The target is an alanine racemase N-terminal domain-containing protein from Neisseriaceae.

Target sequence, possibly a single domain: MLIEINISGDPAKHGIAPEELPALAQAIAPLPRLNLRGLMCVASHTDNSDQLRQQFTQMHSLLAQLRPHAPQADTLSMGMSSDMNLAIECGATMVRIGSAIFGKRDYPNAA

Starting antibody Fv, numbered sequentially along each chain: VH: EVQLVESGGGLVKPGGSLKLSCAASGFTDDSLYMSWVRQTPEKRLEWVAMISISTGRTYYPDSVKGRFTISRDNAKNTLYLQMSSLRSEDTAMYYCARDNFAGSFAYWGQGTLVTVSA VL: DIQMTQSPASQSASLGESVTITCLASQTIYTVLAWYQQKPGKSPQLLIYAADLLADGVPSRFSGSGSGTKFSFKISSLQAEDFVSYYCQQYYTYTPTFGGGTKLEIK

Predicted starting complex, target first:
């Protein structure tokens, strides 16, 4: 299970606000049938690499804040074709290229 | 255990060049970045270069951009800082630093002193 | 660049007291802030990351708080080894920046 974060703040996008994560994590942690593995997001659709890097860096910090509640959380799913390299720089462990999903070990040529 | 050891510091005249090295050993965690951070005689800390471990992209503040170059050995054991066009304000203790996959500087070397003086 | 304004520049206190150090960011950095301790003649050491998470091996008398632009770092029950220098640092942007530092001195 991954929690989706609305990292862009766009009300048309899915996910919880970053500020809601601590309460949700505490509520999920004692549930025996849920295995909280990490977080995911869909970043802003933009050419502004600074904005994208800031969103991805915030996601990485949120994963760190999740770990006291879910020590097994090791997954950060963020990044797509146009921003894949930047997402990987910021600690993405899974990226999506088209319909395919890639884990850190299987990343396509990011250079 | 993680260990970072800087070398290559010394006395150099303004306009001169110097290459710093940082030998790294004992890595058990992935880091996002490796960095150089300097501390001035006034005790101010300044980041001066960063390289992404995953992509190799390099980043610099405006104060050193075009004068400093960070690089890594392909064996991933050594980090370098090539400094050129050195100025008196570049006088500082230079630290090699690395994060513990969190982006903050969890590991620091002991530093190497660079003095730029006429 | 994001400017970090750290205060106070120096602080006097007695053993067993508590102190609080403040950092202000020139724009939001959310929670992407670290605190470092530096003993004389030594390199800085990470105490706190993500604004409020203790690094491994750091005593619980150290704590951090804040988000957005205002951050606090607190030492409860000061011990002799705590009277050294402290720095905040944002690592939200690709150009990380540090506060000016706080020297903590024994009364």

All structures and binding changes here are computed predictions, not measurements.

The first mutant, heavy-chain Y59E, is predicted to bind about as tightly as the starting baseline and is not kept. The tyrosine lies against target E89 and hydrogen-bonds to it, whereas glutamate finds no stable partner. Heavy-chain Y33 also loses its hydrogen bond to target R53. These losses do not explain the unchanged outcome.

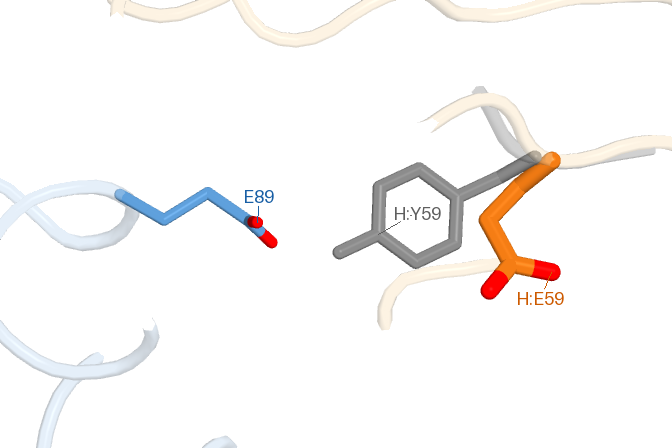
Heavy-chain Y59E near target E89, with the old side chain in gray, the new one in orange and the target in blue. In every panel, a dashed line is a polar contact in that particular model; a bond that most other predictions lack is treated as absent in the text.

With heavy-chain Y33W and light-chain Y91F, predicted affinity decreases, and the baseline stands. Y33 hydrogen-bonds to target R53 and the E89 backbone, while Y91 only grazes target T57. The mutant cannot be placed reliably. Tryptophan is bulkier and lacks tyrosine's hydroxyl, which may matter, but neither edit is tested alone.

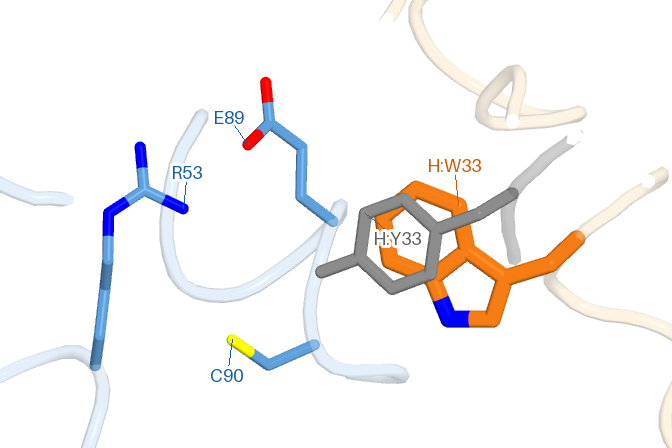
Heavy-chain Y33W with target R53, E89 and C90.

Heavy-chain D30Y is predicted to bind more weakly and is dropped. In CDR-H1, the aspartate forms a salt bridge with target K104. The mutant's placement is uncertain, but a neutral tyrosine cannot supply that charge pairing, a likely reason for the decline.

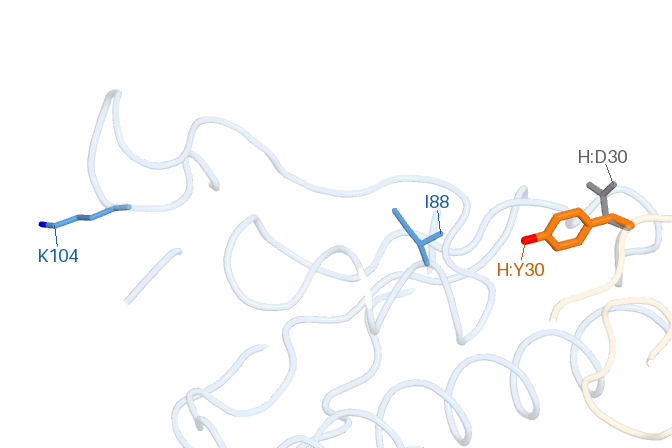
Heavy-chain D30Y with target I88 and K104.

Pairing heavy-chain F101H with light-chain Y92F increases predicted affinity, and both edits enter the baseline. In CDR-H3, histidine keeps the backbone hydrogen bond to target H60 but gives up phenylalanine's contact with target G91. Light-chain F92 rests against target Q54, as the tyrosine did. The contacts offer no clear reason for the gain.

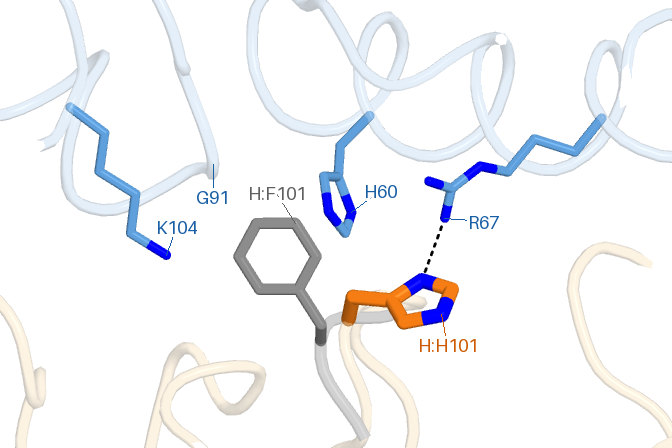
Heavy-chain F101H with target H60, R67, G91 and K104.

Light-chain Y94Q is predicted to bind more tightly and is carried forward. This CDR-L3 tyrosine lies against target D50 and R53. Glutamine stays against R53 and adds a hydrogen bond to D50, which may help. Meanwhile, heavy-chain Y33 shifts from the backbone of target E89 to its side chain, and heavy-chain R57 loses its salt bridge there.

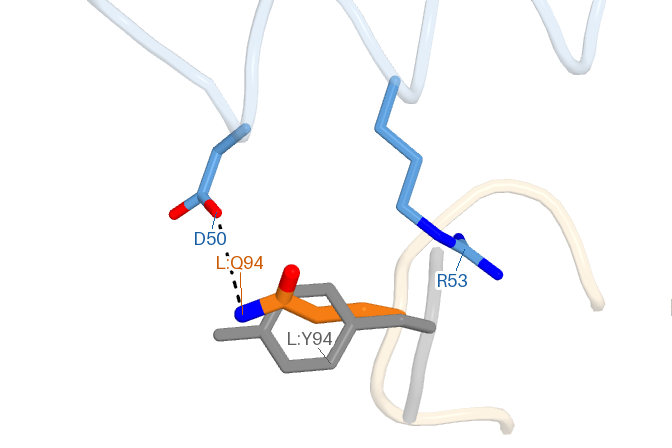
Light-chain Y94Q with target D50 and R53.

At the same position, light-chain Q94F decreases predicted affinity, so glutamine stays. The ring spreads across target S49, D50, R53 and L86, but cannot hydrogen-bond to D50. Heavy-chain Y33 also loses its hold on target E89. In this baseline, the lost polar contacts seem to outweigh the wider packing.

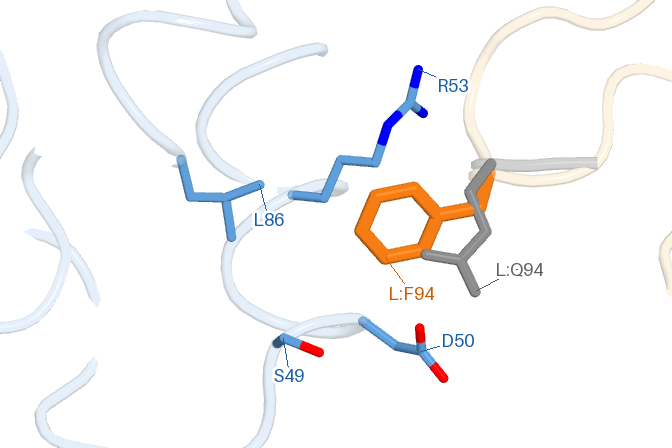
Light-chain Q94F with target S49, D50, R53 and L86.

A mutant combining heavy-chain L32V with light-chain V32S, A50S and Q94Y is predicted to bind far more weakly and is discarded. The leucine sits against target H60, C90 and G91, while light-chain V32 and A50 skim the helix around target S61. Q94Y removes the amide that bonds to target D50. With no dependable model of the complex, the loss cannot be traced to one edit.

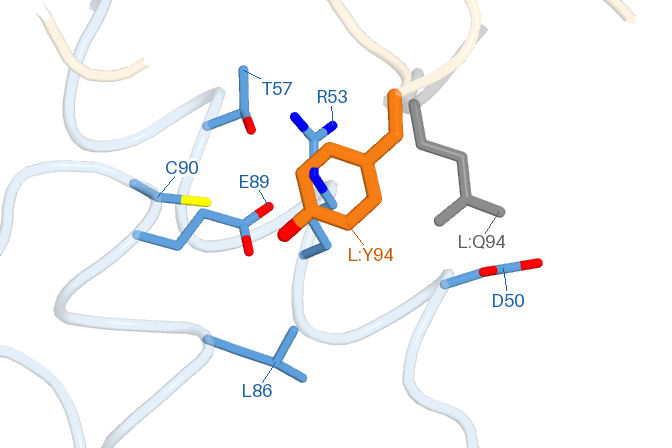
Light-chain Q94Y, laid onto the baseline's pose, with target D50, R53, T57, L86, E89 and C90.

Light-chain D52N leaves predicted affinity essentially unchanged and is not adopted. Neither aspartate nor asparagine makes lasting contact with the target from this CDR-L2 position, which probably explains why removing the charge matters little.

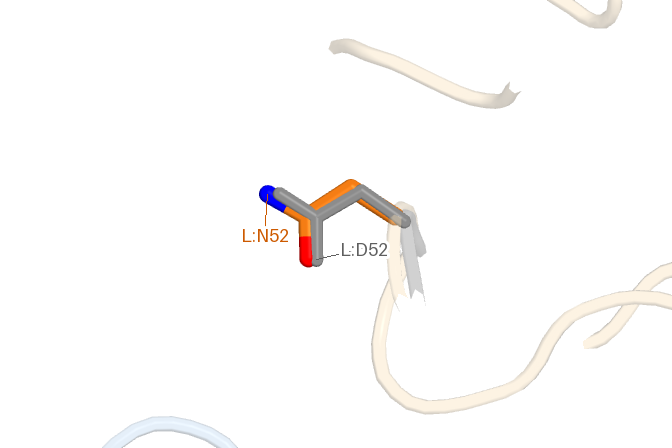
Light-chain D52N, with no target residue close enough to draw.

Heavy-chain A102V together with light-chain Y30H, D52N and L53V increases predicted affinity, and all become part of the baseline. Light-chain H30 keeps tyrosine's contact with target Q58 and adds a hydrogen bond to it. The smaller V53 retains target Q65 but leaves A64, and N52 now brushes Q65. Heavy-chain V102 touches target H60 more lightly than alanine did, while light-chain T31 gains a backbone hydrogen bond to target S61. A better polar fit along this helix is plausible, though no single edit can be credited.

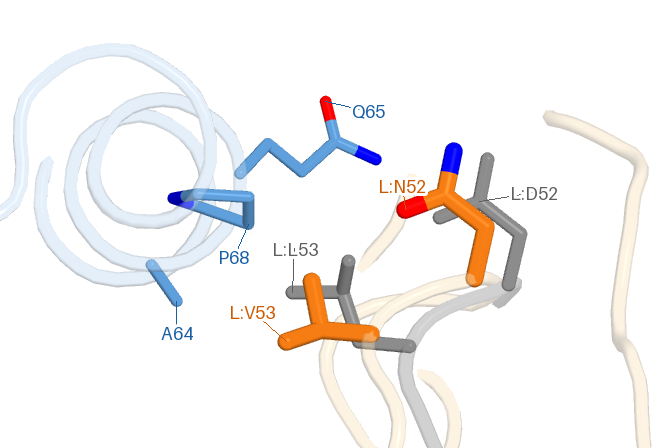
Light-chain L53V and D52N with target A64, Q65 and P68.

Made on this baseline, light-chain Q94F is predicted to bind more tightly and is kept. The ring again covers target S49, D50, R53 and L86. This time, however, the outgoing glutamine only lies against R53, with no hydrogen bond to D50 to lose, and heavy-chain Y33 gains packing against target E89. That may explain the reversal: an edit's value depends on what the old residue is doing in the current design.

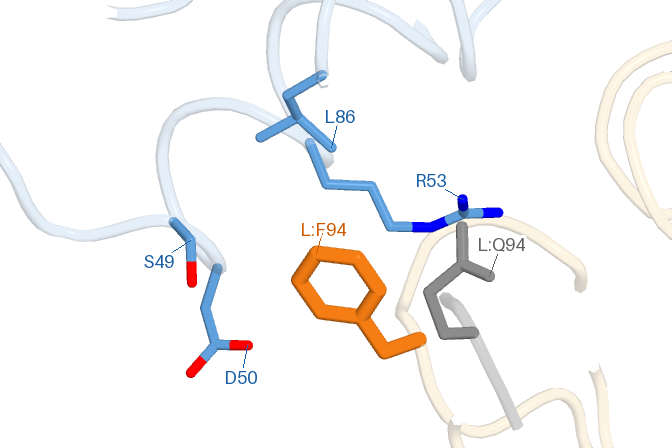
Light-chain Q94F with target S49, D50, R53 and L86.

Predicted affinity decreases with heavy-chain Y33I and Y59L plus light-chain T31S and F94Y, and none is retained. Isoleucine and leucine side chains cannot hydrogen-bond, so Y33's bonds to target R53 and E89 disappear, as does Y59's to E89. Light-chain S31 trades side-chain bonding to target S61 for Q65, and Y94 reaches D50 and R53 but no longer S49 or L86. Any of these changes could contribute.

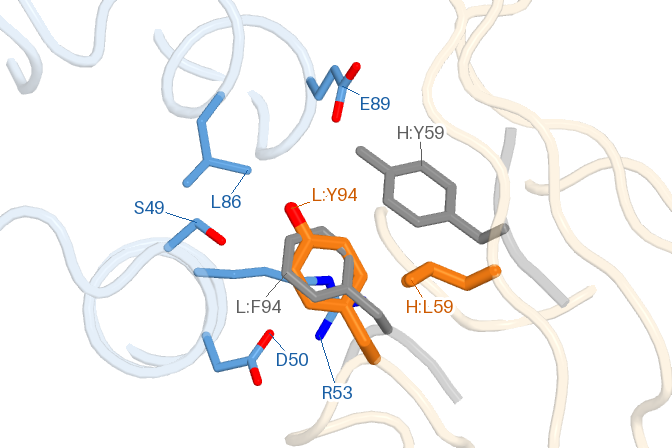
Light-chain F94Y and heavy-chain Y59L with target S49, D50, R53, L86 and E89.

Light-chain T93R is predicted to bind more weakly, so threonine remains. T93 makes a backbone hydrogen bond to target R53, which is lost as arginine settles against target Q54. A long, positive side chain may sit poorly so near R53. Farther away, light-chain N52 lets go of target Q65.

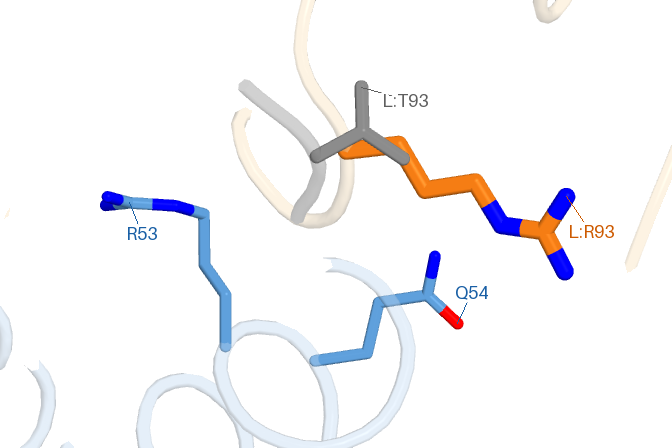
Light-chain T93R with target R53 and Q54.

For light-chain A50V, predicted affinity decreases, and the edit is set aside. Alanine touches target S61 and makes a backbone hydrogen bond to Q65. Valine keeps both and reaches A64, but light-chain T31 loses its backbone bond to S61, and heavy-chain V102 leaves target H60 and C90. The extra bulk may push neighboring loops out of place.

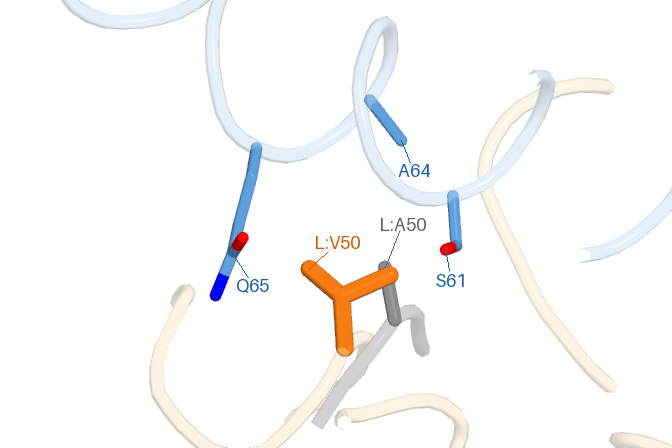
Light-chain A50V with target S61, A64 and Q65.

Light-chain F92S with F94Y is predicted to bind far more weakly, leaving the baseline in place. F92 rests against target Q54 and makes backbone hydrogen bonds to R53 and T57, while F94 covers the patch from target S49 to L86. The mutant has no trustworthy placement. Removing one ring and adding a hydroxyl to the other may unseat CDR-L3.

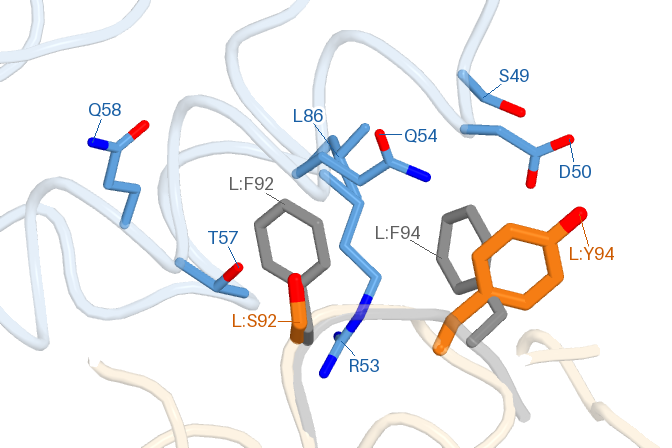
Light-chain F94Y and F92S, laid onto the baseline's pose, with target S49, D50, R53, Q54, T57, Q58 and L86.

Combining heavy-chain L32F and light-chain Y49R sharply decreases predicted affinity, and both are rejected. The leucine lightly touches target I88 through G91, and Y49, a framework residue, lies against target A64. Crowding by phenylalanine or a charge beside alanine could be responsible, but the modelled complex is too uncertain to tell.

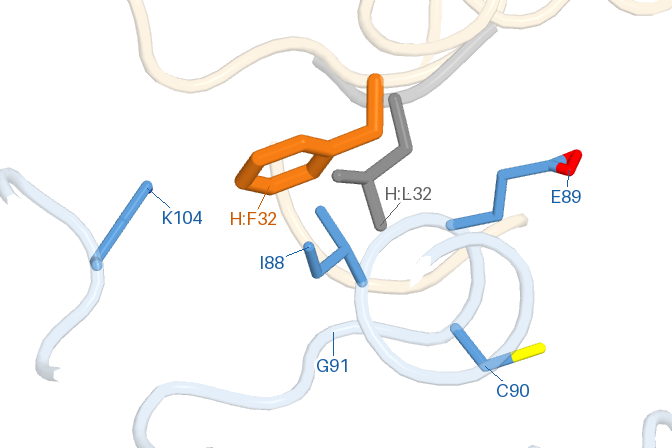
Heavy-chain L32F, laid onto the baseline's pose, with target I88, E89, C90, G91 and K104.

Heavy-chain L32V and S52P with light-chain T31S and Y91F give a mutant predicted to bind far more weakly, and it is not kept. Heavy-chain V32 and P52 both contact target E89. Light-chain S31 preserves threonine's hydrogen bonds to target S61 but loses Q65. F91 loses tyrosine's backbone bond to target R53, and heavy-chain Y33 also releases R53. Weaker anchoring of that arginine is one possible cause.

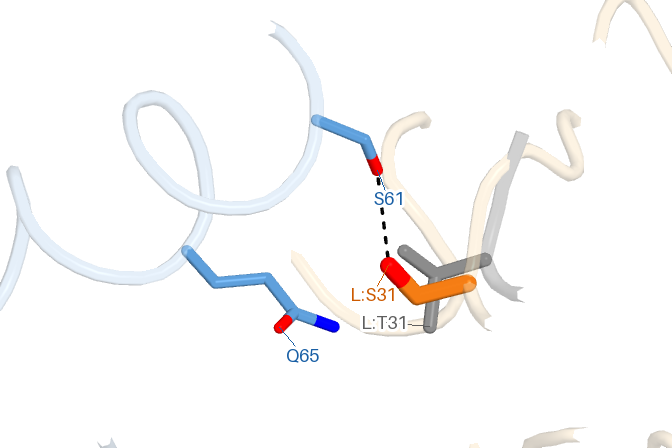
Light-chain T31S with target S61 and Q65.

The best design carries heavy-chain F101H and A102V and light-chain Y30H, D52N, L53V, Y92F and Y94F. Its interface is confidently modelled, and it is predicted to bind far more tightly than the start.

Final sequence: VH: EVQLVESGGGLVKPGGSLKLSCAASGFTDDSLYMSWVRQTPEKRLEWVAMISISTGRTYYPDSVKGRFTISRDNAKNTLYLQMSSLRSEDTAMYYCARDNHVGSFAYWGQGTLVTVSA VL: DIQMTQSPASQSASLGESVTITCLASQTIHTVLAWYQQKPGKSPQLLIYAANVLADGVPSRFSGSGSGTKFSFKISSLQAEDFVSYYCQQYFTFTPTFGGGTKLEIK

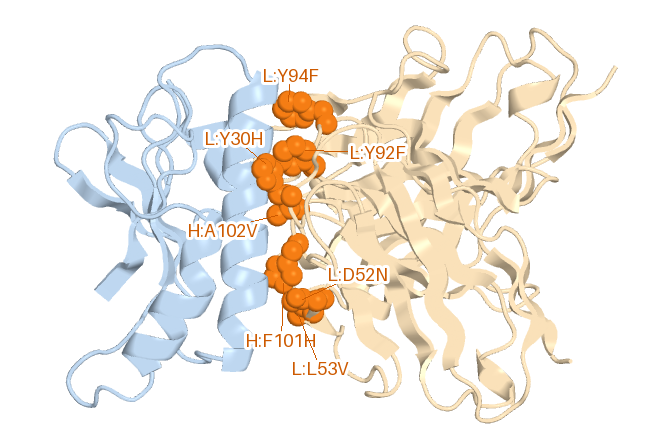
The final complex, with the target in pale blue, the binder in pale orange and the changed side chains as orange spheres.

The predictions favor a binder that surrounds target R53 with hydrogen bonds, from heavy-chain Y33 and through backbone contacts involving light-chain residues 91 to 93 and heavy-chain V102. Beside these, they favor an aromatic ring at light-chain 92 against target Q54 and, in the final setting, phenylalanine at light-chain 94 reaching target L86. On the heavy chain, they favor an acidic residue at 30 for target K104 and tyrosine at 33 for target E89, while Y59 appears more dispensable.

Along target Q58 to Q65, the favored light-chain side chains are hydrogen-bonding ones at 30, 31 and 52 and compact nonpolar ones at 50 and 53. The predictions argue against extra bulk at light-chain 50, arginine at light-chain 93 and tyrosine at heavy-chain 30. Every mutant that replaces heavy-chain L32 or Y33, or puts tyrosine back at light-chain 94, also has lower predicted affinity, although those edits never appear alone.